Q: The target is an HTH marR-type domain-containing protein from Alphaproteobacteria.

Target sequence: MSTYPDAPGHRNVETSIAAANDIAPKLGRLQRMAEGAIRDAGAHGLTADELAARLDMDRWSIQPRTSELRRKGLIRDSGQRRPNSTGKLAIVWIAA

Starting antibody Fv: VH: QVQLVQSGAEVKKPGASVKVSCKASGYTFDSSRMNWMRQAPGQGLEWMGWINLVLDITTYADKFQGRVTFTLDTSISTAYMELSRLRSDDTAVYYCARKVWEGVRVLSFKWGQGTLVTVSS VL: DVVMTQSPLSLPVTLGQPASISCRSSQSLLDSNGNSNLHWYLQKPGQSPQLLIYLASNRAWGVPDRFSGSGSGTDFTLKISRVEAEDVGVYYCMQDLQGRWTFGQGTKLEIK

In silico complex, binder last:
């Protein structure tokens, strides 16, 4: 099954915004939301797809936050993997 | 615990506008969208759209495009729905609602108490 | 938009007997995480809708285990094993795949 946003006729405002606009002014808030959700998930952790679903946001808005938070030392790779939307195994993030 | 508290009932004349507020109180998990619905007397639930509370962007259901506007005031944790050029068939209870995860595996939907808007000539 | 179709729209039930409500979607509700984004609500008279079942089959907090949900993709069922007086109200299925919510027409459950 194809995933967001490649379905025919699909329109996603948040995806359109990412393509057209700079989200940099909201970056700090997005990072805090993502970190909070990962901390709340505890040892179970979250993949990027799970994080996006949890925040009720498109993946593209959230995925870069995991790299940023990892670089800041606020989250880490749990060593666990779970399937993402493509069926490939994705990093399960936990709080550092 | 998350609660959504809406503004009080309104009586409006056709052609006017109404603005309903929805204030989040208590601790909120970081859900990004506030959804708006309405329910005419004796009728089903009708989704009007949402506003993204982080990105401040909106999606409207086709039926309401051009007549509804969602805004937010982050300083007081309040979202607004404004419906213009009111008609008698806009008489309904208007709801705000959020999709919220509680812990890892528990999904919740938090709804405001509803705001009755009556449009009468 | 995804169209949600409920049946029956009116459901008179004898106290203590089972009840079943069907919901069909015009498109698959399965997401990339493997969840069917189908939820069931009960709206009791004079109240806001309350979540009963989320993601097709999970009972919401505080919901009695006489309520169960099943199905995947496009066909879903809510079952009440033994109807009680407090179960009276209108039941809605709702989908939120891709962020746009749509509701079924509602099923009014009454004690006959």
């Amino acid at each position: 099954m194809s995933t967001y946003p490649d379905a025919p006729g699909h329109r996603n405002v948040e995806t359109s915004i990412a393509a057209a606009n700079d989200i940099a002014p909201k970056l700090g808030r997005l990072q805090r939301m993502a970190e909070g959700a990962i901390r709340d998930a505890g040892a179970h952790g979250l993949t990027a797809d799970e994080l996006a679903a949890r925040l009720d946001m498109d993946r593209w808005s959230i995925q870069p936050r995991t790299s940023e938070l990892r670089r800041k030392g606020l989250i880490r790779d749990s060593g666990q993997r779970r399937p993402n939307s493509t069926g490939k195994l994705a990093i399960v993030w936990i709080a550092a | 615990q998350v609660q959504l508290v809406q503004s009080g009932a309104e009586v409006k004349k056709p052609g006017a506008s109404v603005k309903v507020s929805c204030k989040a109180s208590g601790y909120t998990f970081d859900s990004s969208r506030m959804n708006w619905m309405r329910q005419a007397p004796g009728q089903g639930l009708e989704w009007m759209g949402w506003i993204n509370l982080v990105l401040d962007i909106t999606t409207y259901a086709d039926k309401f495009q051009g007549r509804v506007t969602f805004t937010l005031d982050t300083s007081i944790s309040t979202a607004y729905m404004e419906l213009s050029r009111l008609r008698s068939d806009d008489t309904a209870v208007y709801y705000c609602a959020r999709k919220v995860w509680e812990g890892v595996r528990v999904l919740s939907f938090k709804w405001g108490q509803g705001t009755l808007v009556t449009v009468s000539s | 938009d995804v169209v949600m179709t409920q049946s029956p729209l009116s459901l008179p039930v004898t106290l203590g007997q089972p009840a079943s409500i069907s919901c069909r979607s015009s498109q698959s509700l399965l997401d990339s995480n493997g969840n069917s984004n189908l939820h069931w609500y009960l709206q009791k008279p004079g109240q806001s809708p309350q979540l009963l079942i989320y993601l097709a089959s999970n009972r919401a907090w505080g919901v009695p285990d006489r309520f169960s949900g099943s199905g995947s993709g496009t066909d879903f069922t809510l079952k009440i094993s033994r109807v009680e007086a407090e179960d009276v109200g209108v039941y809605y299925c709702m989908q939120d795949l891709q962020g746009r919510w749509t509701f079924g027409q509602g099923t009014k459950l009454e004690i006959k």

A: The structures discussed here are computed, so every effect on binding is a prediction rather than a measurement.

Q: With the heavy (HC) and light (LC) chains each numbered sequentially, the first candidate is HC K99N+G103I. In CDR-H3, K99 grazes target D56, and the G103 backbone hydrogen-bonds to target R54. What happens?

A: Predicted affinity is far lower, and no reliable binding pose emerges. Losing a positive charge near target D56, or crowding the loop with isoleucine, could be responsible. The starting design remains the incumbent.

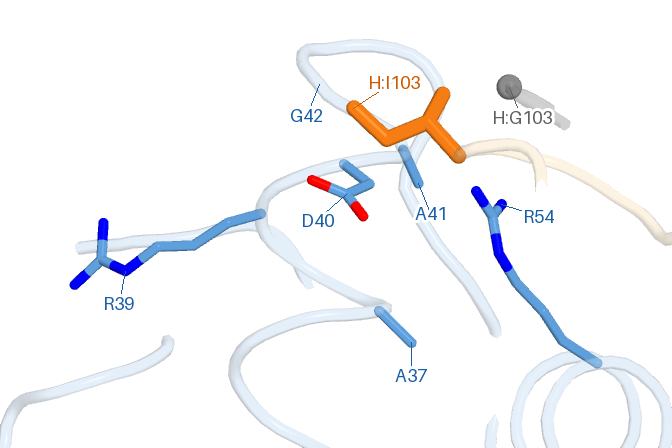
HC G103I is overlaid on the earlier pose near target D40, A41 and R54, with the old side chain gray, the new one orange and target residues blue. Only one of the repeated predictions is pictured each time, with dashes for its possible hydrogen bonds; a bond that most other predictions lack is treated as absent in the text.

Q: What about HC D30G+N52L? D30 in CDR-H1 lightly touches target M33, R54 and L55, while N52 in CDR-H2 brushes target M57.

A: This pair is expected to reduce affinity sharply. The antibody cannot be placed with confidence, so contacts offer no explanation, though leucine may fit poorly where a small polar residue sat.

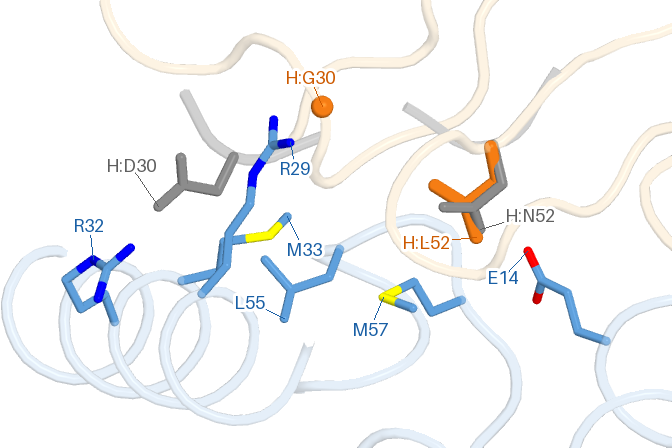
HC D30G+N52L is overlaid on the earlier pose beside target M33, L55 and M57.

Q: HC S32 in CDR-H1 hydrogen-bonds to the backbone of target L55 and D56 and rests against target M57. How does HC S32F fare?

A: Predicted binding is reduced, and the pose is uncertain. In this version of the loop, the ring may lack room to make up for the lost hydroxyl.

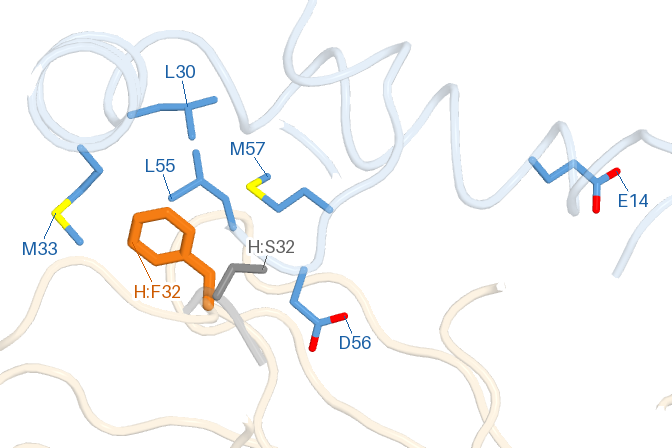
HC S32F is shown with target M33, L55, D56 and M57.

Q: HC S32K+V54Y changes that same serine along with a CDR-H2 valine lying against target R29, L30 and M33. What is the result?

A: Predicted affinity decreases steeply, with no dependable pose. Both replacements are larger and may overfill their sites, but their effects cannot be separated.

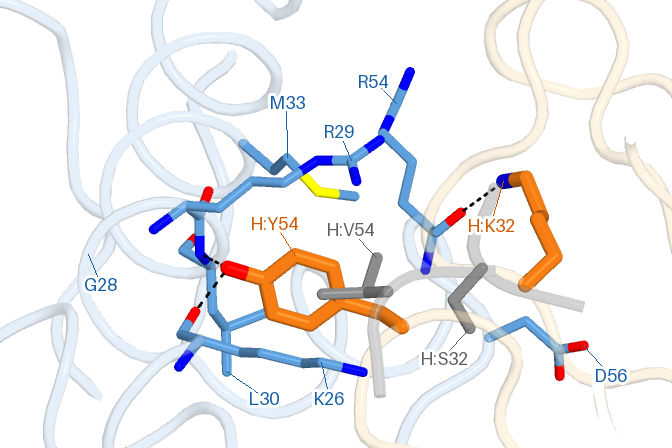
HC S32K+V54Y appears among target R29, L30, M33 and D56.

Q: And HC S108L + LC D96N? Neither original residue, in CDR-H3 and CDR-L3 respectively, contacts the target consistently.

A: Predicted binding is essentially unchanged, so the incumbent stays. The replacements make no lasting contact either. A salt bridge appears between HC K99 and target D56, without evident net benefit.

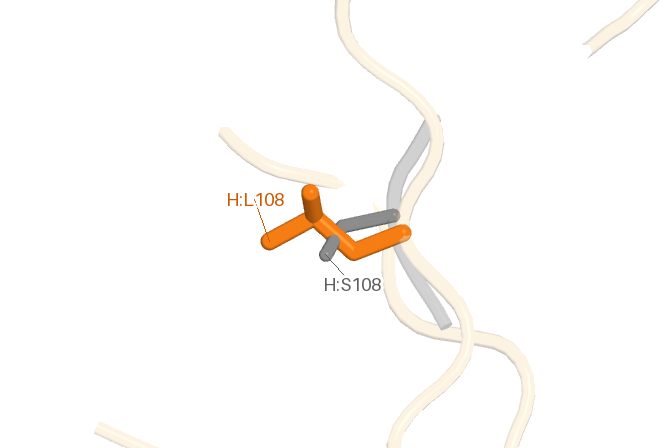
HC S108L is shown with no target residue close enough to draw.

Q: HC K99Y+G103A alters the lysine near target D56 and the glycine whose backbone bonds to target R54. How do these replacements do?

A: Predicted affinity is much lower, and the complex has no convincing arrangement. Alanine is a modest change, which casts some suspicion on losing the lysine, although neither mutation is isolated.

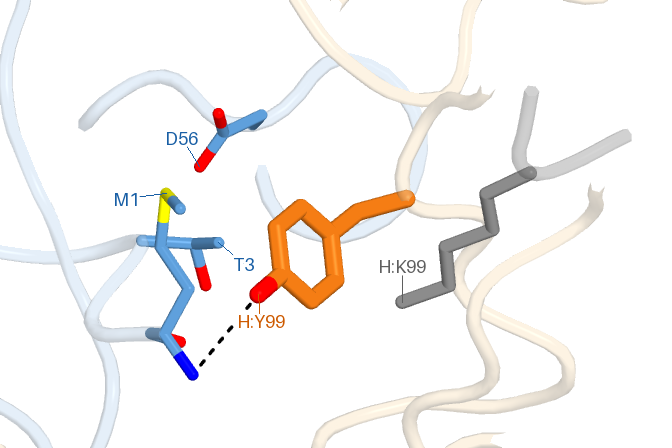
HC K99Y is drawn with target M1, T3 and D56.

Q: Next is HC R33N + LC Q98W. HC R33 forms salt bridges with target D56 and D58 and bonds to the D56 backbone, while LC Q98 has no consistent contact. What follows?

A: Predicted binding is greatly reduced, with no trustworthy pose. Asparagine cannot replace arginine's charge or reach at this acidic patch, which is a likely cause, but the tryptophan could also contribute.

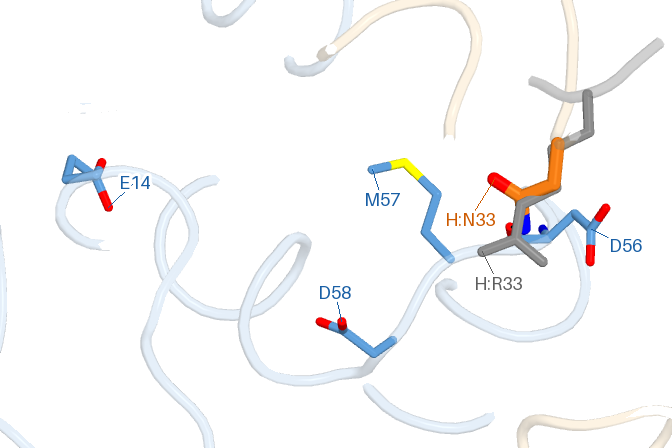
HC R33N is shown near target D56, M57 and D58.

Q: HC D30S+S31G changes two CDR-H1 residues with only glancing contacts: D30 with target M33, R54 and L55, and S31 with target M33, L55 and D56. What is predicted?

A: The pair is expected to enhance affinity greatly, and this candidate becomes the incumbent. HC S30 packs against target R54, and HC G31 forms a backbone-to-backbone hydrogen bond with it. Neighboring HC F29 settles onto target G36 and A37. Glycine's flexibility may let the loop lie closer to the target helices, though the gain belongs to the two mutations together.

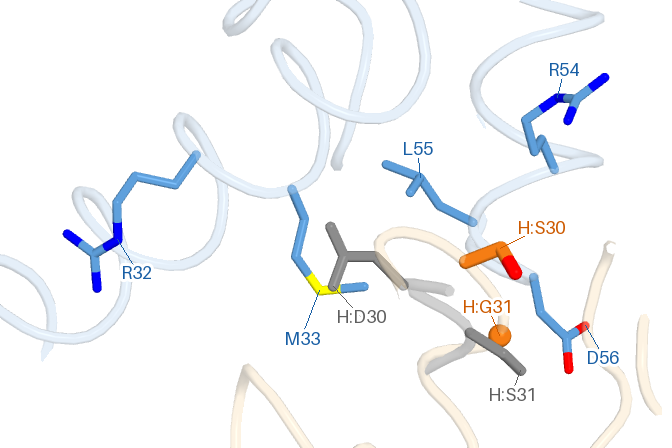
HC D30S+S31G appears with target M33, R54, L55 and D56.

Q: On that background, what does HC N52F+V54I do? N52 skims target M57, and V54 lies against target R29, L30 and M33, with a backbone hydrogen bond to R29.

A: Predicted affinity decreases sharply, and no pose is well supported. Both changes add bulk, suggesting that CDR-H2 has little spare room.

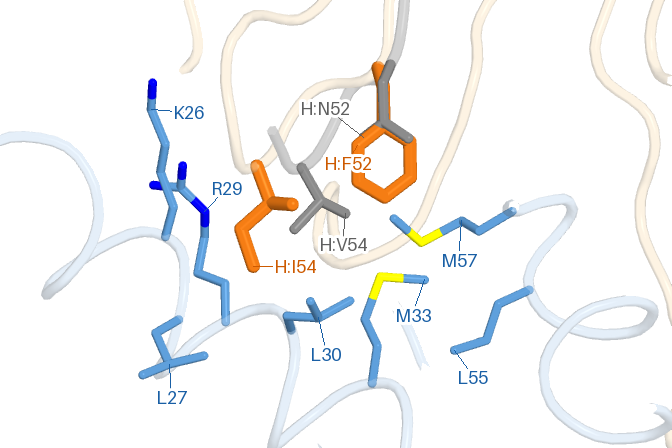
HC N52F+V54I is overlaid on the earlier pose near target R29, L30, M33 and M57.

Q: How about HC S30I+N52Y, replacing the serine against target R54 and the asparagine at the edge of target M57?

A: Predicted binding is strongly reduced, and the placement is again unreliable. A larger residue at HC 52 is a recurring suspect, but branched isoleucine could also disturb the fit of CDR-H1.

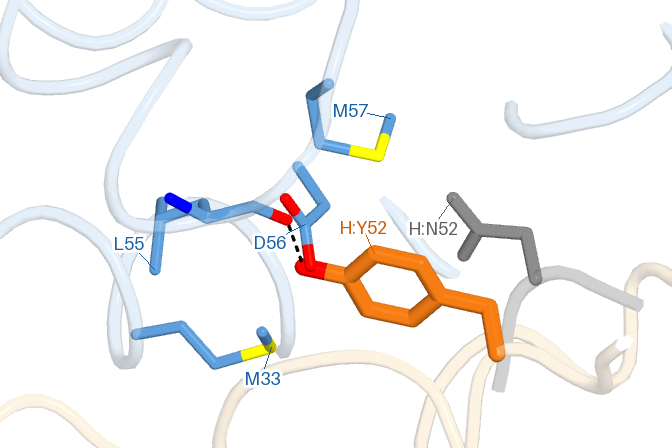
HC N52Y is drawn beside target M33, L55, D56 and M57.

Q: HC F29 rests on target G36 and A37. What comes of HC F29K?

A: Predicted affinity is lower. Lysine keeps contact with target G36 and gains a salt bridge to target D40, but leaves A37. HC W101 also bonds to the backbone of target A53. These polar gains apparently fail to replace a ring lying over small helix residues.

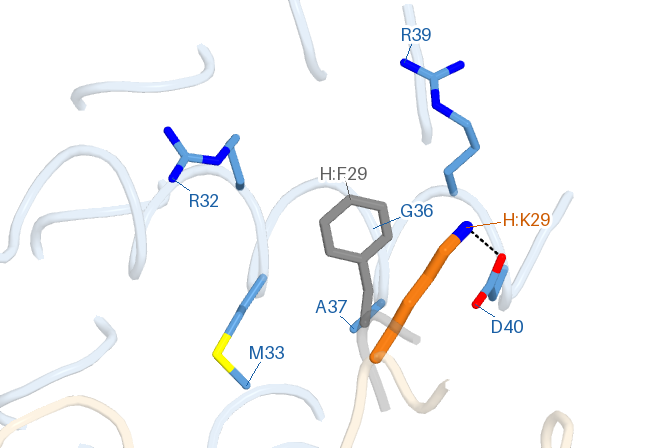
HC F29K is shown with target G36, A37 and D40.

Q: HC F29W+G31T changes that ring on target G36 and A37, plus the glycine bonded to the backbone of target R54. Does affinity move?

A: Predicted affinity is about the same, and the incumbent is kept. HC W29 only grazes target M33, and HC positions 30 and 31 lose their hold on target R54. However, HC T31 packs against target L55 and D56, and HC W101 bonds to the target R54 backbone, so gains and losses may cancel.

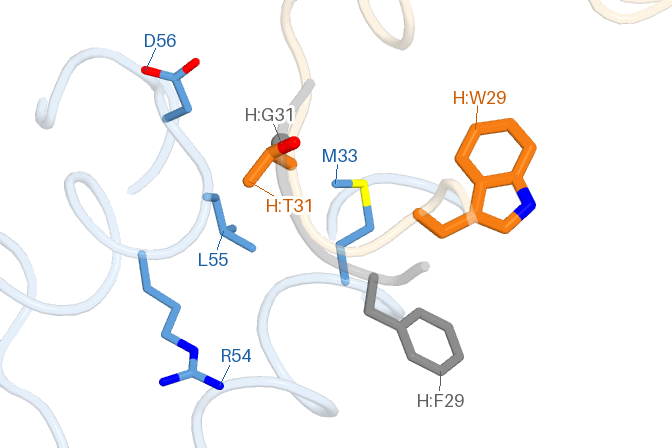
HC F29W+G31T appears near target M33, R54, L55 and D56, with the old binder overlaid on the new pose.

Q: In CDR-L1, LC N33 sits against target E50. What is the effect of LC N33D?

A: It is expected to reduce affinity. Aspartate has nearly the same shape as asparagine but puts a negative charge beside target E50, making repulsion the likely reason.

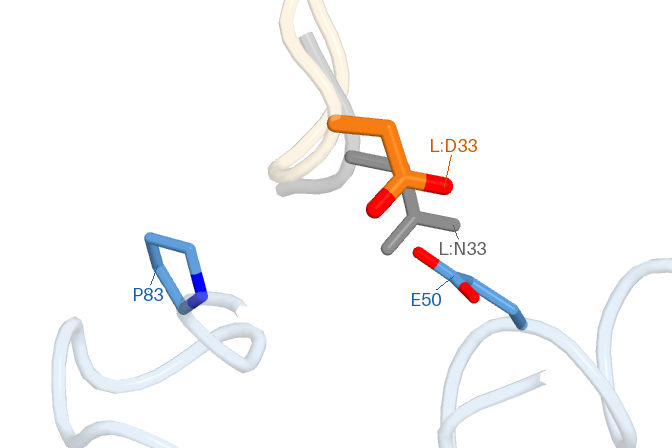
LC N33D appears near target E50 and P83, with the old binder overlaid on the new pose.

Q: Consider HC D56E + LC S32N. HC D56 in CDR-H2 just reaches target K26, and LC S32 in CDR-L1 leans on target S85. How does this compare?

A: Predicted binding is improved, making this the incumbent. HC E56 packs against target K26 and forms a salt bridge with target R29, plausibly through its longer reach. LC N32 makes a backbone-to-backbone bond with target S85. In addition, LC N33 bonds to the target D49 backbone, and HC S32 meets target M33. Either mutation, or both, could supply the gain.

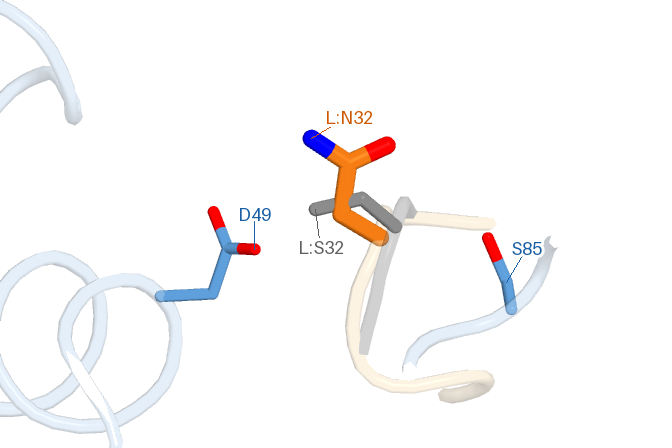
LC S32N appears with target D49 and S85, with the old binder overlaid on the new pose.

Q: What does HC G103Y do alone, given the glycine's backbone bond to target R54?

A: Predicted binding is effectively unchanged, so glycine stays. Tyrosine preserves the bond and adds no contact. That tolerance points toward HC K99 as the sensitive site in the earlier pairs, although the background and replacements differ.

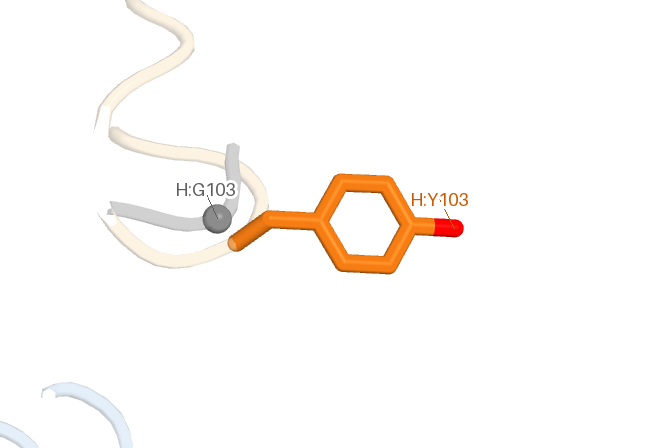
HC G103Y is shown with no target residue within drawing range.

Q: In CDR-H2, N52 brushes target M57, and I57 has no stable contact. What happens with HC N52Y+I57R?

A: Predicted affinity is far lower. HC Y52 packs against target M57 and hydrogen-bonds to target D58, while HC R57 forms a salt bridge with D58 and touches target W60. Yet the pose shifts, and HC F29 loses target M33, G36 and A37. The new contacts seem to come at the cost of more valuable packing.

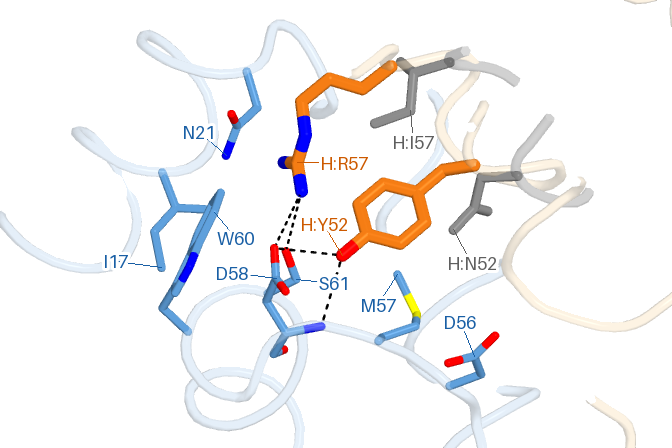
HC N52Y+I57R is drawn with target M57, D58 and W60.

Q: HC S32 now touches target M33 and M57 and bonds to the backbone of target L55 and D56. What does HC S32F do in this incumbent?

A: Predicted affinity increases, and the mutation is carried forward. The ring packs against target M33 and L55, while the backbone-to-backbone bond with L55 survives. HC L53 gains a backbone bond to target R29 as HC E56 loses its salt bridge. The same mutation lowers predicted affinity in the starting design, so the intervening changes, perhaps the adjacent HC D30S+S31G, presumably let the ring reach this hydrophobic patch.

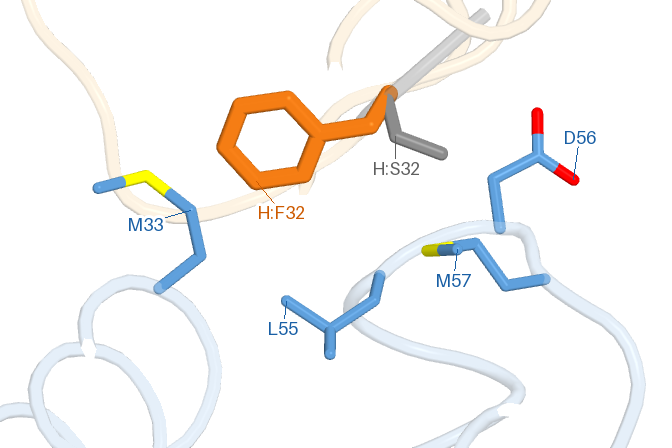
HC S32F is shown among target M33, L55, D56 and M57.

Q: And HC F32A + LC N32S? The phenylalanine lies against target M33 and L55, and the asparagine's backbone bonds to target S85.

A: Predicted binding is reduced, so the incumbent stands. HC A32 keeps the backbone bond to target L55 and touches target M33 and M57, but no longer packs against L55. LC S32 retains the target S85 bond and adds one to target D49. Loss of the ring is the likelier cause, though it is not isolated.

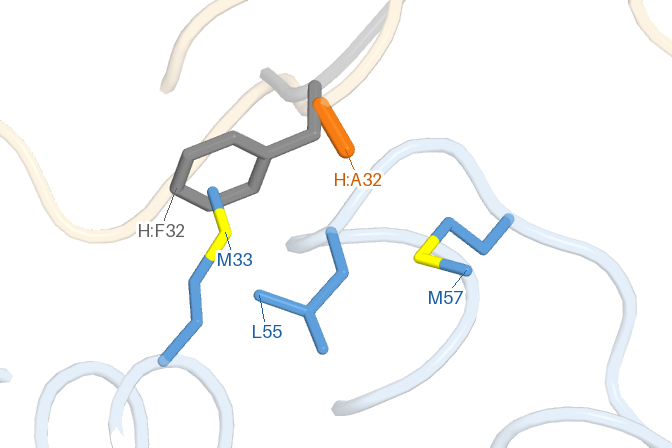
HC F32A is drawn beside target M33, L55 and M57.

Q: Which design is best overall?

A: The one carrying HC D30S+S31G+S32F+D56E and LC S32N. Its predicted affinity is far higher than the starting design's, and its interface is modeled with confidence.

Its sequence: VH: QVQLVQSGAEVKKPGASVKVSCKASGYTFSGFRMNWMRQAPGQGLEWMGWINLVLEITTYADKFQGRVTFTLDTSISTAYMELSRLRSDDTAVYYCARKVWEGVRVLSFKWGQGTLVTVSS VL: DVVMTQSPLSLPVTLGQPASISCRSSQSLLDNNGNSNLHWYLQKPGQSPQLLIYLASNRAWGVPDRFSGSGSGTDFTLKISRVEAEDVGVYYCMQDLQGRWTFGQGTKLEIK

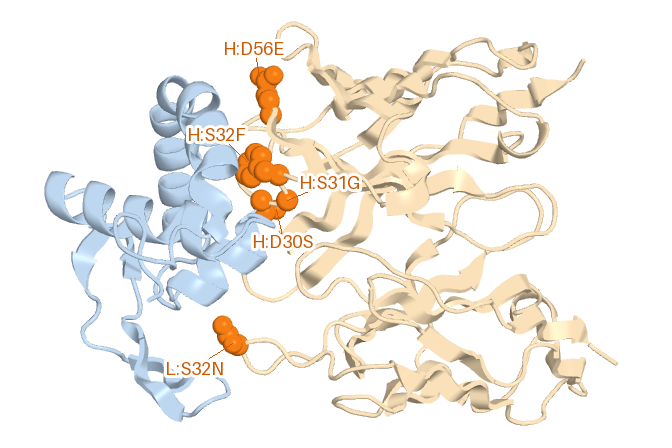
The whole final complex shows the target in pale blue and the binder in pale orange, with side chains that differ from the start as orange spheres.

Q: What does this target want from a binder?

A: The predictions favor a closely fitted CDR-H1. That means phenylalanine at HC 29 over target M33, G36 and A37, small residues at HC 30 and 31 beside target R54, and, in that setting, phenylalanine at HC 32 against target M33 and L55. Arginine at HC 33 complements target D56 and D58.

Around this core, they favor aliphatic HC V54 and L55 against target L30 and its surroundings, glutamate at HC 56 by target K26, and CDR-H3 holding target R54 through HC W101 packing and backbone bonds from HC 103 and 104. Neutral polar residues at LC 32 and 33 suit target S85, D49 and E50.

They disfavor negative charge at LC 33 and lysine at HC 29. On evidence from paired mutations only, they also argue against enlarging HC N52 or V54 and replacing HC R33 or K99. Extra salt bridges bring no predicted benefit when CDR-H1 packing is lost in exchange.